User: The target is a DUF5655 domain-containing protein from Mycobacteriaceae.

Target sequence: MTVVDDWQRTCSEFRIEEIWTGVFASGFGEVGDGRSFSFHTEQHRLVVDIYRPRLAGPVPHDEDVVARGSRHLFEIDVTDERSLAAAVRDVVSGLTR

Starting nanobody, numbered sequentially along the chain: QVQLQESGGGLVQPGGSLRLSCTASESTDGVWMWGWYRQISGKERELVARIIIHRDYTDYSDSVKGRFTITRDNTKNTVYLQMNSLKRGDTAVYYCNAKVFVGGRLHQIWGQGTQVTVSS

Co-folded model of the target and the binder:
Amino acid sequence: MTVVDDWQRTCSEFRIEEIWTGVFASGFGEVGDGRSFSFHTEQHRLVVDIYRPRLAGPVPHDEDVVARGSRHLFEIDVTDERSLAAAVRDVVSGLTR
Amino acid sequence: QVQLQESGGGLVQPGGSLRLSCTASESTDGVWMWGWYRQISGKERELVARIIIHRDYTDYSDSVKGRFTITRDNTKNTVYLQMNSLKRGDTAVYYCNAKVFVGGRLHQIWGQGTQVTVSS
């Protein structure tokens, strides 16, 4: 296996691709192992859906969800991007262990 | 690219009703989330209602909950905002917003806005 072959197998990492802050926070990202995820708020909870690596269609649907988790927004400042991102990472990490 | 056009704004008395429409220029199959936003003069744009498609979940700001209703008609590529029991504080420019997957990437698309004025 050459150096080029190692590079072409591209390592993936956790990434939030889109993040919108506020009481109606939402967004989308990658777990790091081929699965994507979305998040949004529902009332006082942060809800995270993790999707299978190959979606059934062009947009994630409920049938693509392989894991779902949530946490209370208590003491999370959803108007602060870093606080929201950290909360999202924690939920994703708990779902992918 | 999808374009959004709002309609249905206007002048109404307190306690009155209006129905806003937002029509997409093409198919809405790639929409992840629909939203209605408003911008009250001198303030930042704020979300008032949304639909999260894969969850079939609707949500409202506290200021409009119980008075406004968001619905959609996929056969017409249209999303609606029924606004009842309007108050002077609802005076704003209302914007339709879509978060849409295009080529595997999520994009945000805005309409141009429609004015709602609540005045006696």

Model: All structures and binding outcomes here are computed, and none has been checked by experiment.

User: What happens with R to H at position 55 of the nanobody?

Model: Predicted affinity decreases. In CDR2, R55 lies against the target's H40 and forms a salt bridge with E42, despite the like charge of R68 nearby. Histidine still meets H40 and hydrogen-bonds to E42 and D49, but the salt bridge is gone. A shorter, mostly neutral side chain seems a poorer partner for these acids.

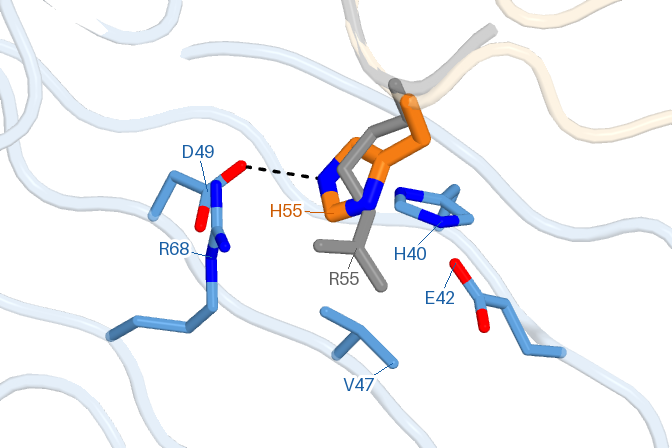
R to H at position 55 near target H40, E42, D49 and R68, with the old side chain gray, the new one orange and target residues blue. Only one of the repeated predictions is pictured each time, with dashes for its possible hydrogen bonds; a bond that most other predictions lack is treated as absent in the text.

User: And K to W at position 99?

Model: The calculation disfavors it. K99, in CDR3, rests on the target's W20. Tryptophan keeps that contact and reaches S26, while the binder's L106 shifts from W20 to the target's F28. The bulky ring may crowd its neighbor away from W20.

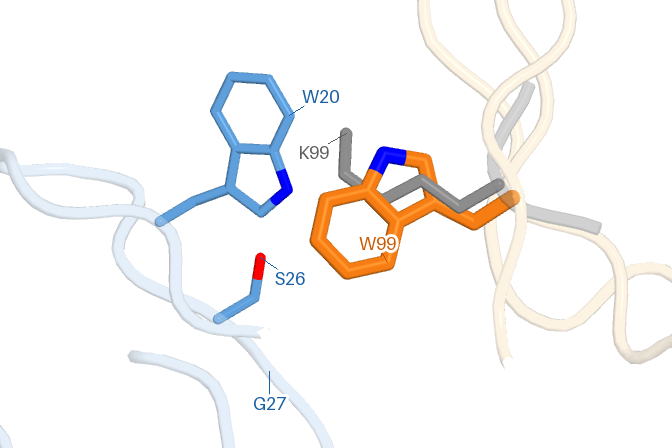
K to W at position 99, with target W20, S26 and G27.

User: How about Y to F at position 57 together with F to P at position 101?

Model: This candidate is expected to hurt badly, and the model cannot place it reliably on the target. In the current lead, still the starting design, Y57 in CDR2 leans on the target's E42, and F101 in CDR3 covers its F28, V59 and P60. Proline removes an aromatic ring from that hydrophobic patch and constrains the loop, but neither substitution can be blamed alone.

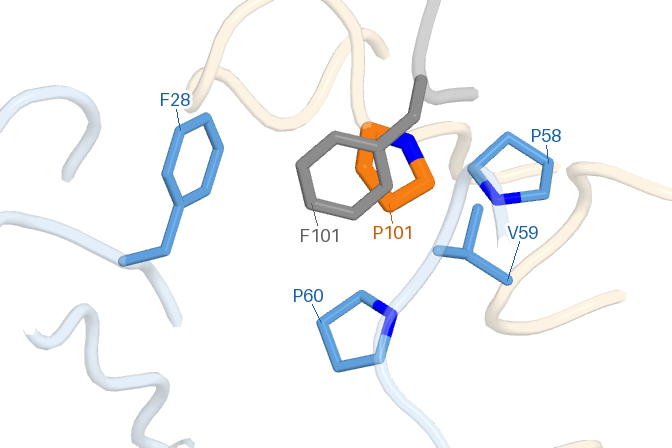
F to P at position 101, with target F28, V59 and P60.

User: What does H to N at position 54 do?

Model: Predicted affinity is essentially unchanged, so it is not kept. H54, in CDR2, hydrogen-bonds to the target's D49 and Y51 and sits against Y51 and H61. Asparagine preserves the hydrogen bonds and the H61 contact but loses the packing with Y51, while the binder's R55 gains a salt bridge to D49. The histidine ring appears dispensable.

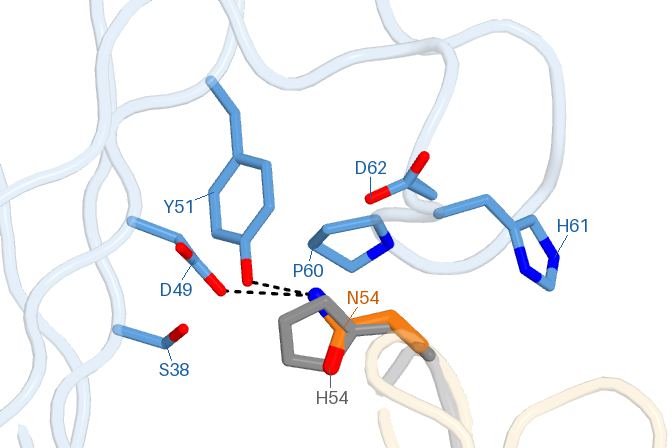
H to N at position 54, with target D49, Y51 and H61.

User: What about R to K at position 55?

Model: It is disfavored by the calculation. Lysine retains the contact with the target's H40 and the salt bridge to E42, and remains close to the positive R68, though no longer nestled against it. The binder's H54 also loses its hydrogen bond to D49. Charge alone seems insufficient; arginine's reach and flat guanidinium group may matter too.

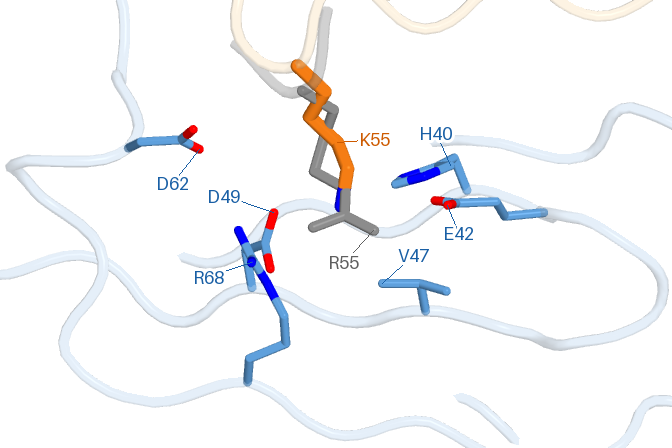
R to K at position 55, with target H40, E42, D49 and R68.

User: And I to H at position 52?

Model: Predicted affinity decreases sharply. Both side chains touch the target's H40 from CDR2, but with histidine the binder's R50 loses its hydrogen bonds to the target's T41 and its contact with F24. New contacts, from binder W32 to target V59 and binder R55 to target D49, do not compensate. Isoleucine may help hold R50 in position.

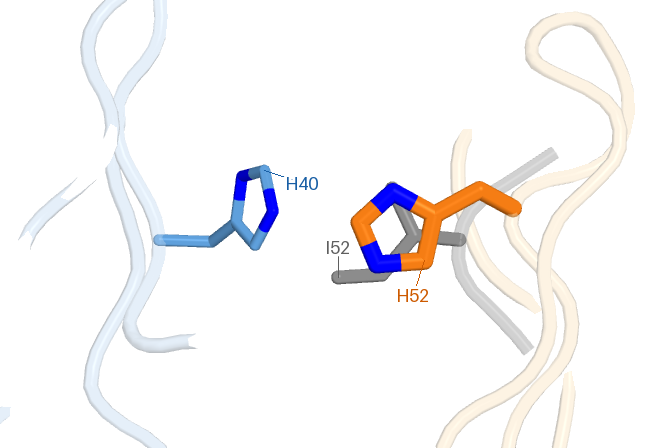
I to H at position 52, with target H40.

User: How does Y to E at position 57 fare?

Model: The calculation strongly disfavors it and finds no dependable binding arrangement. Tyrosine lies along the target's E42, so glutamate would put one negative charge beside another. Repulsion and the loss of the ring are plausible causes, though there are no trustworthy new contacts to inspect.

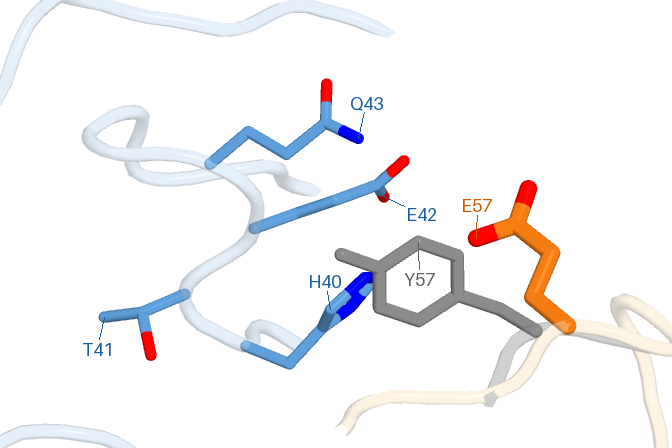
Y to E at position 57, with target H40, T41, E42 and Q43.

User: What about R to M at position 50 with R to N at position 55?

Model: The pair is expected to hurt a great deal. R50, in CDR2, hydrogen-bonds to the target's F24 backbone and to T41; methionine keeps only nonpolar contact with F24. N55 gives up the target's H40, E42 and R68 and merely grazes D62. The binder's H54 also trades its hydrogen bonds with D49 and Y51 for one with D62. The polar network around CDR2 seems to unravel, though the blame cannot be divided.

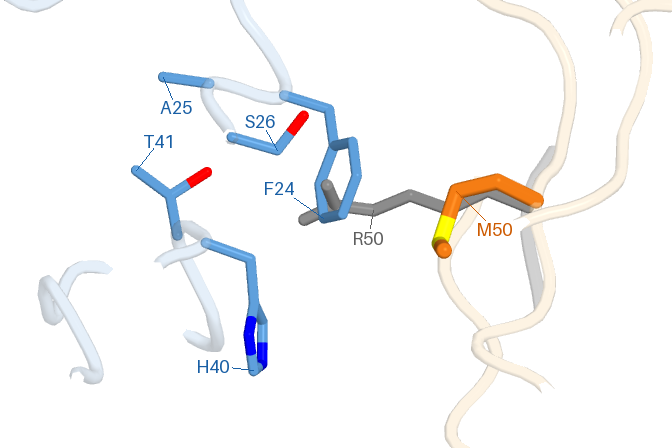
R to M at position 50, with target F24, A25 and T41.

User: And G to R at position 104?

Model: Predicted affinity increases, and this candidate becomes the current lead. The CDR3 glycine has no consistent contact, whereas arginine forms a salt bridge with the target's E30 and a hydrogen bond to the G34 backbone. The binder's R105 and L106 also gain contact with target E17 and F28, respectively. A positive side chain plausibly suits this acidic area and helps settle the loop.

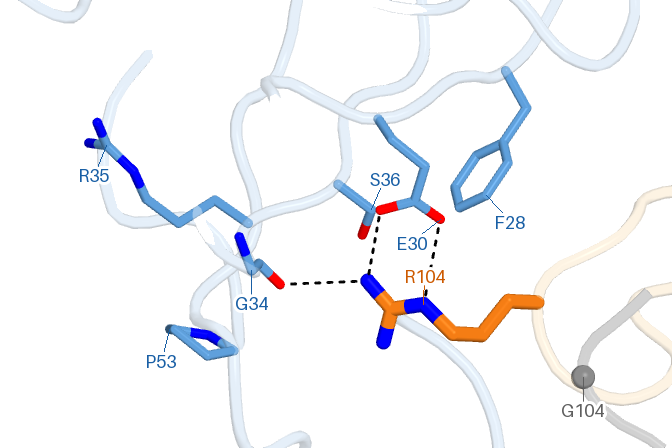
G to R at position 104, with target F28, E30 and G34.

User: What does H to I at position 54 do?

Model: It is favored by the calculation and joins R104 in the current lead. With R104 present, H54 hydrogen-bonds to the target's D49 and touches D62. Isoleucine gives up the hydrogen bond but fits among the target's Y51, H61, D62 and V65. Filling this partly hydrophobic spot seems worth more than the polar bonding that histidine or asparagine offers.

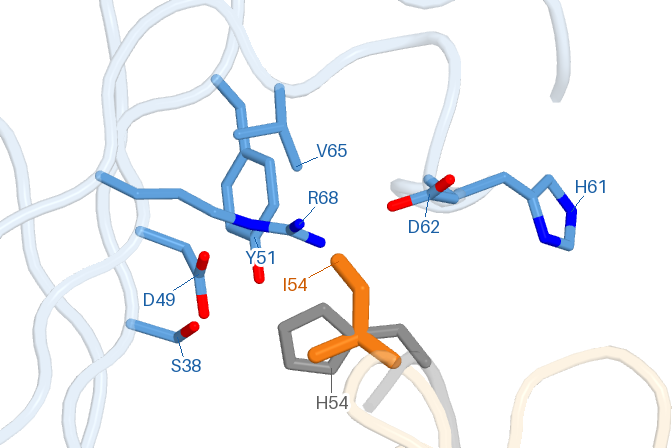
H to I at position 54, with target Y51, H61, D62 and V65.

User: How about G to V at position 103 with L to Y at position 106?

Model: Predicted affinity falls steeply. Position 103 only brushes the target's P58 either way. L106 lies against the target's E18, W20 and F28, and its backbone hydrogen-bonds to E18; tyrosine adds contact with E17 but loses that bond. The binder's R105 loses a salt bridge to E18, its F101 leaves V59, and its I54 leaves V65. Either added bulk or the loss of glycine's flexibility could be distorting CDR3.

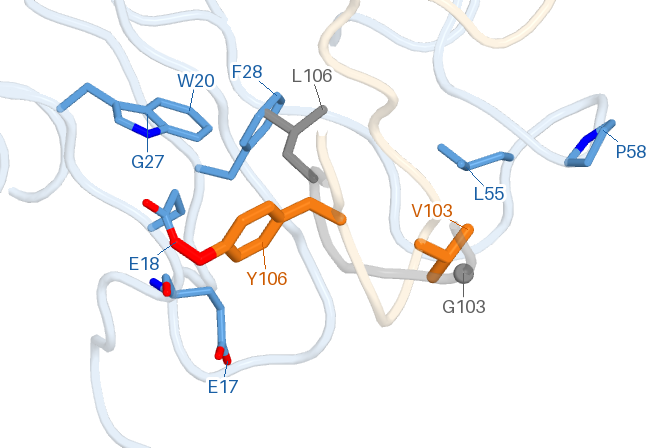
L to Y at position 106 and G to V at position 103, with target E18, W20, F28 and P58.

User: And I to V at position 54 with D to G at position 56?

Model: The calculation is indifferent, and the current lead stays. The smaller valine keeps the target's Y51 and D62 but no longer reaches H61 or V65. Position 56 has no lasting target contact before or after. A smaller hydrophobic residue appears tolerable at 54, at least alongside this glycine.

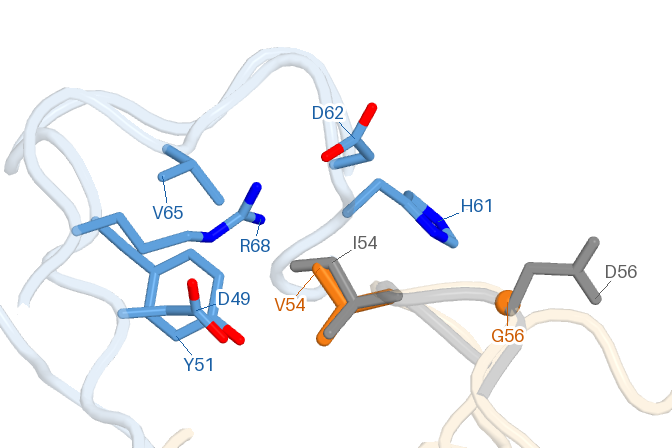
I to V at position 54 and D to G at position 56, with target Y51, H61, D62 and V65.

User: What about Y to V at position 57 with F to D at position 101?

Model: This is heavily disfavored by the calculation, leaving the binder's placement uncertain. In the current lead, Y57 contacts the target's E42 and hydrogen-bonds to the Q43 backbone, a bond valine's side chain cannot make. Aspartate at 101 would bring a charge to the target's hydrophobic F28, V59 and P60. Either could be costly.

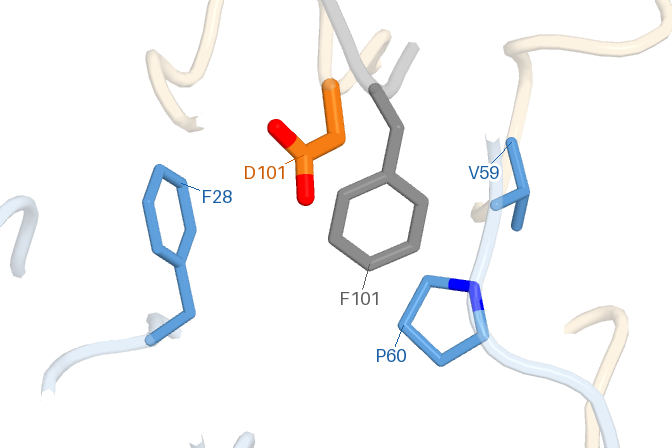
F to D at position 101, with target F28, V59 and P60.

User: How do W to Y at position 32 and M to E at position 33 fare together?

Model: They are expected to help, and both enter the current lead. In CDR1, W32 lies across the target's S26, S38, F39 and H40. Tyrosine keeps S38 and hydrogen-bonds to H40 and the F39 backbone. M33 hardly reaches the target's S26, whereas glutamate hydrogen-bonds to it. The binder's R50 also gains a hydrogen bond to the target's A25 backbone. Polar groups seem to suit these exposed strands, though the credit belongs to the pair.

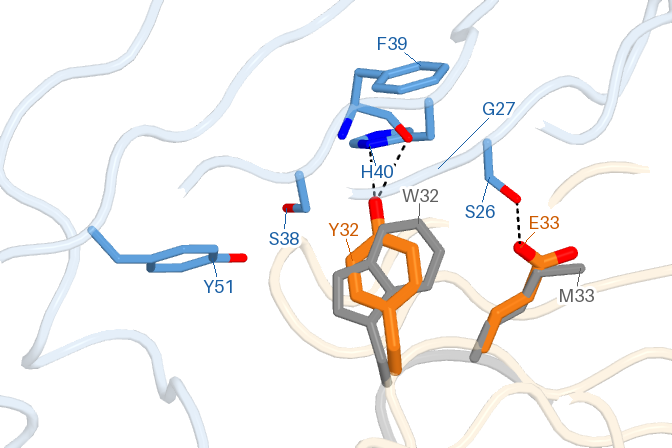
W to Y at position 32 and M to E at position 33, with target S26, S38, F39 and H40.

User: And R to L at position 50?

Model: Predicted affinity decreases. Leucine still touches the target's F24 but cannot replace arginine's hydrogen bonds to T41 and to the backbone at F24, A25 and T41. The binder's I54 and R55 also slip away from target V65 and V47, respectively. As methionine hinted, hydrophobic contact alone appears inadequate here.

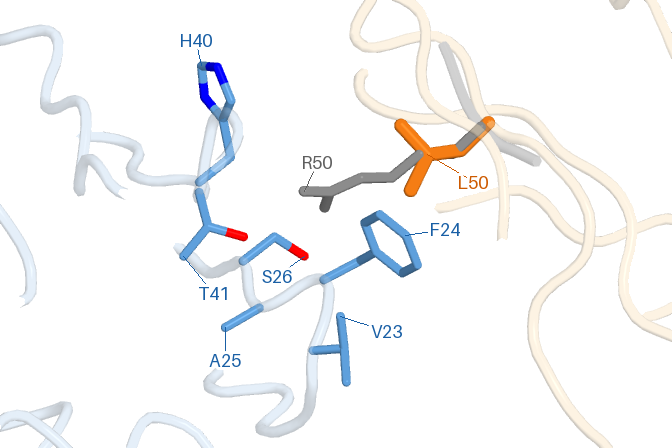
R to L at position 50, with target F24, A25 and T41.

User: What does Y to K at position 57 do?

Model: It is expected to hurt. Lysine stays against the target's E42 without forming a salt bridge, and the hydrogen bond to the Q43 backbone disappears. The binder's R55 gains a salt bridge to D49, but its R105 and L106 lose interactions around the target's E17 and E18. With glutamate also disfavored, tyrosine's ring and hydroxyl seem more useful than either charge.

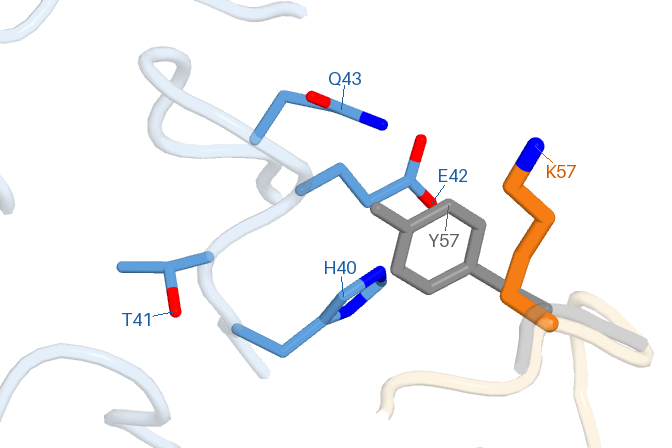
Y to K at position 57, with target E42 and Q43.

User: And Y to L at position 32?

Model: Predicted affinity holds about level, so Y32 stays. Leucine loses the hydrogen bonds to the target's F39 and H40 and only skims S38 and Y51, while the binder's R105 loses its hold on E17 and E18. The contacts do not explain why this costs so little. It suggests that tyrosine's hydrogen bonds are not essential once E33 is present.

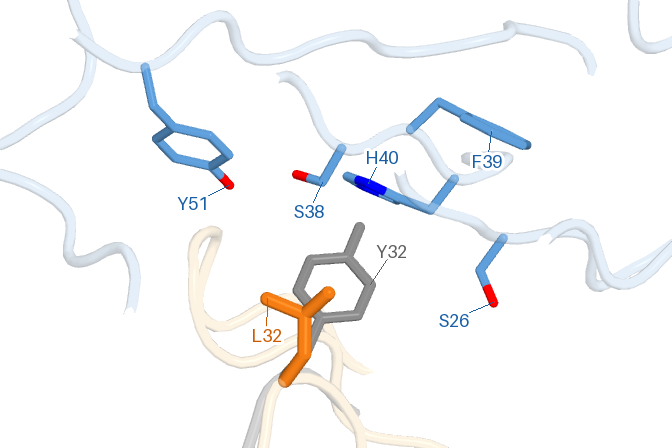
Y to L at position 32, with target S38, F39, H40 and Y51.

User: Which design is best overall, and what does this target want from a binder?

Model: The best carries W to Y at position 32, M to E at 33, H to I at 54 and G to R at 104. The calculation favors it by a wide margin over the start and models its interface confidently.

Final sequence: QVQLQESGGGLVQPGGSLRLSCTASESTDGVYEWGWYRQISGKERELVARIIIIRDYTDYSDSVKGRFTITRDNTKNTVYLQMNSLKRGDTAVYYCNAKVFVGRRLHQIWGQGTQVTVSS

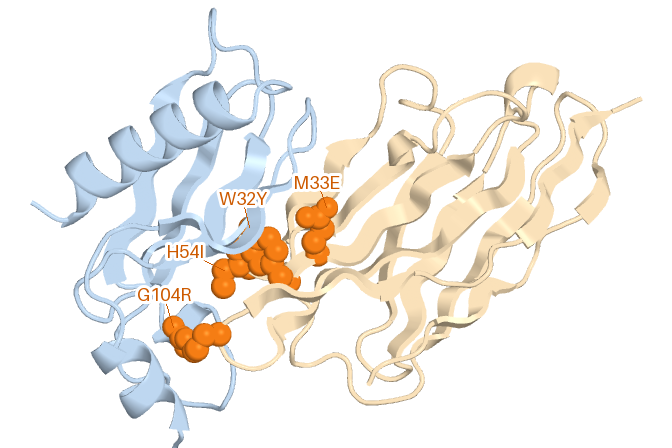
The whole final complex, with the target pale blue, the binder pale orange and the side chains that differ from the start as orange spheres.

In CDR2, the predictions favor arginine at 50 to hydrogen-bond with the target's backbone and T41, and arginine at 55 to pair with E42. They also favor isoleucine at 52 against H40, an aliphatic residue at 54 near H61, D62 and V65, and tyrosine at 57 beside E42 and Q43.

In CDR3, the preferred design keeps K99 and L106 on the target's W20, and F101 over F28, V59 and P60, although 101 and 106 are only changed in paired substitutions. Arginines at 104 and 105 suit the acidic surroundings. R105 pairs with the target's E17 and E18, but R104 has no steady contact in the final model, so its benefit may be partly indirect. In CDR1, E33 bonds to the target's S26, and position 32 accepts tyrosine or leucine.

The predictions argue against replacing the arginines at 50 and 55, putting histidine at 52 or either charge at 57, and crowding CDR3 with larger side chains at 99 or at 103 and 106 together.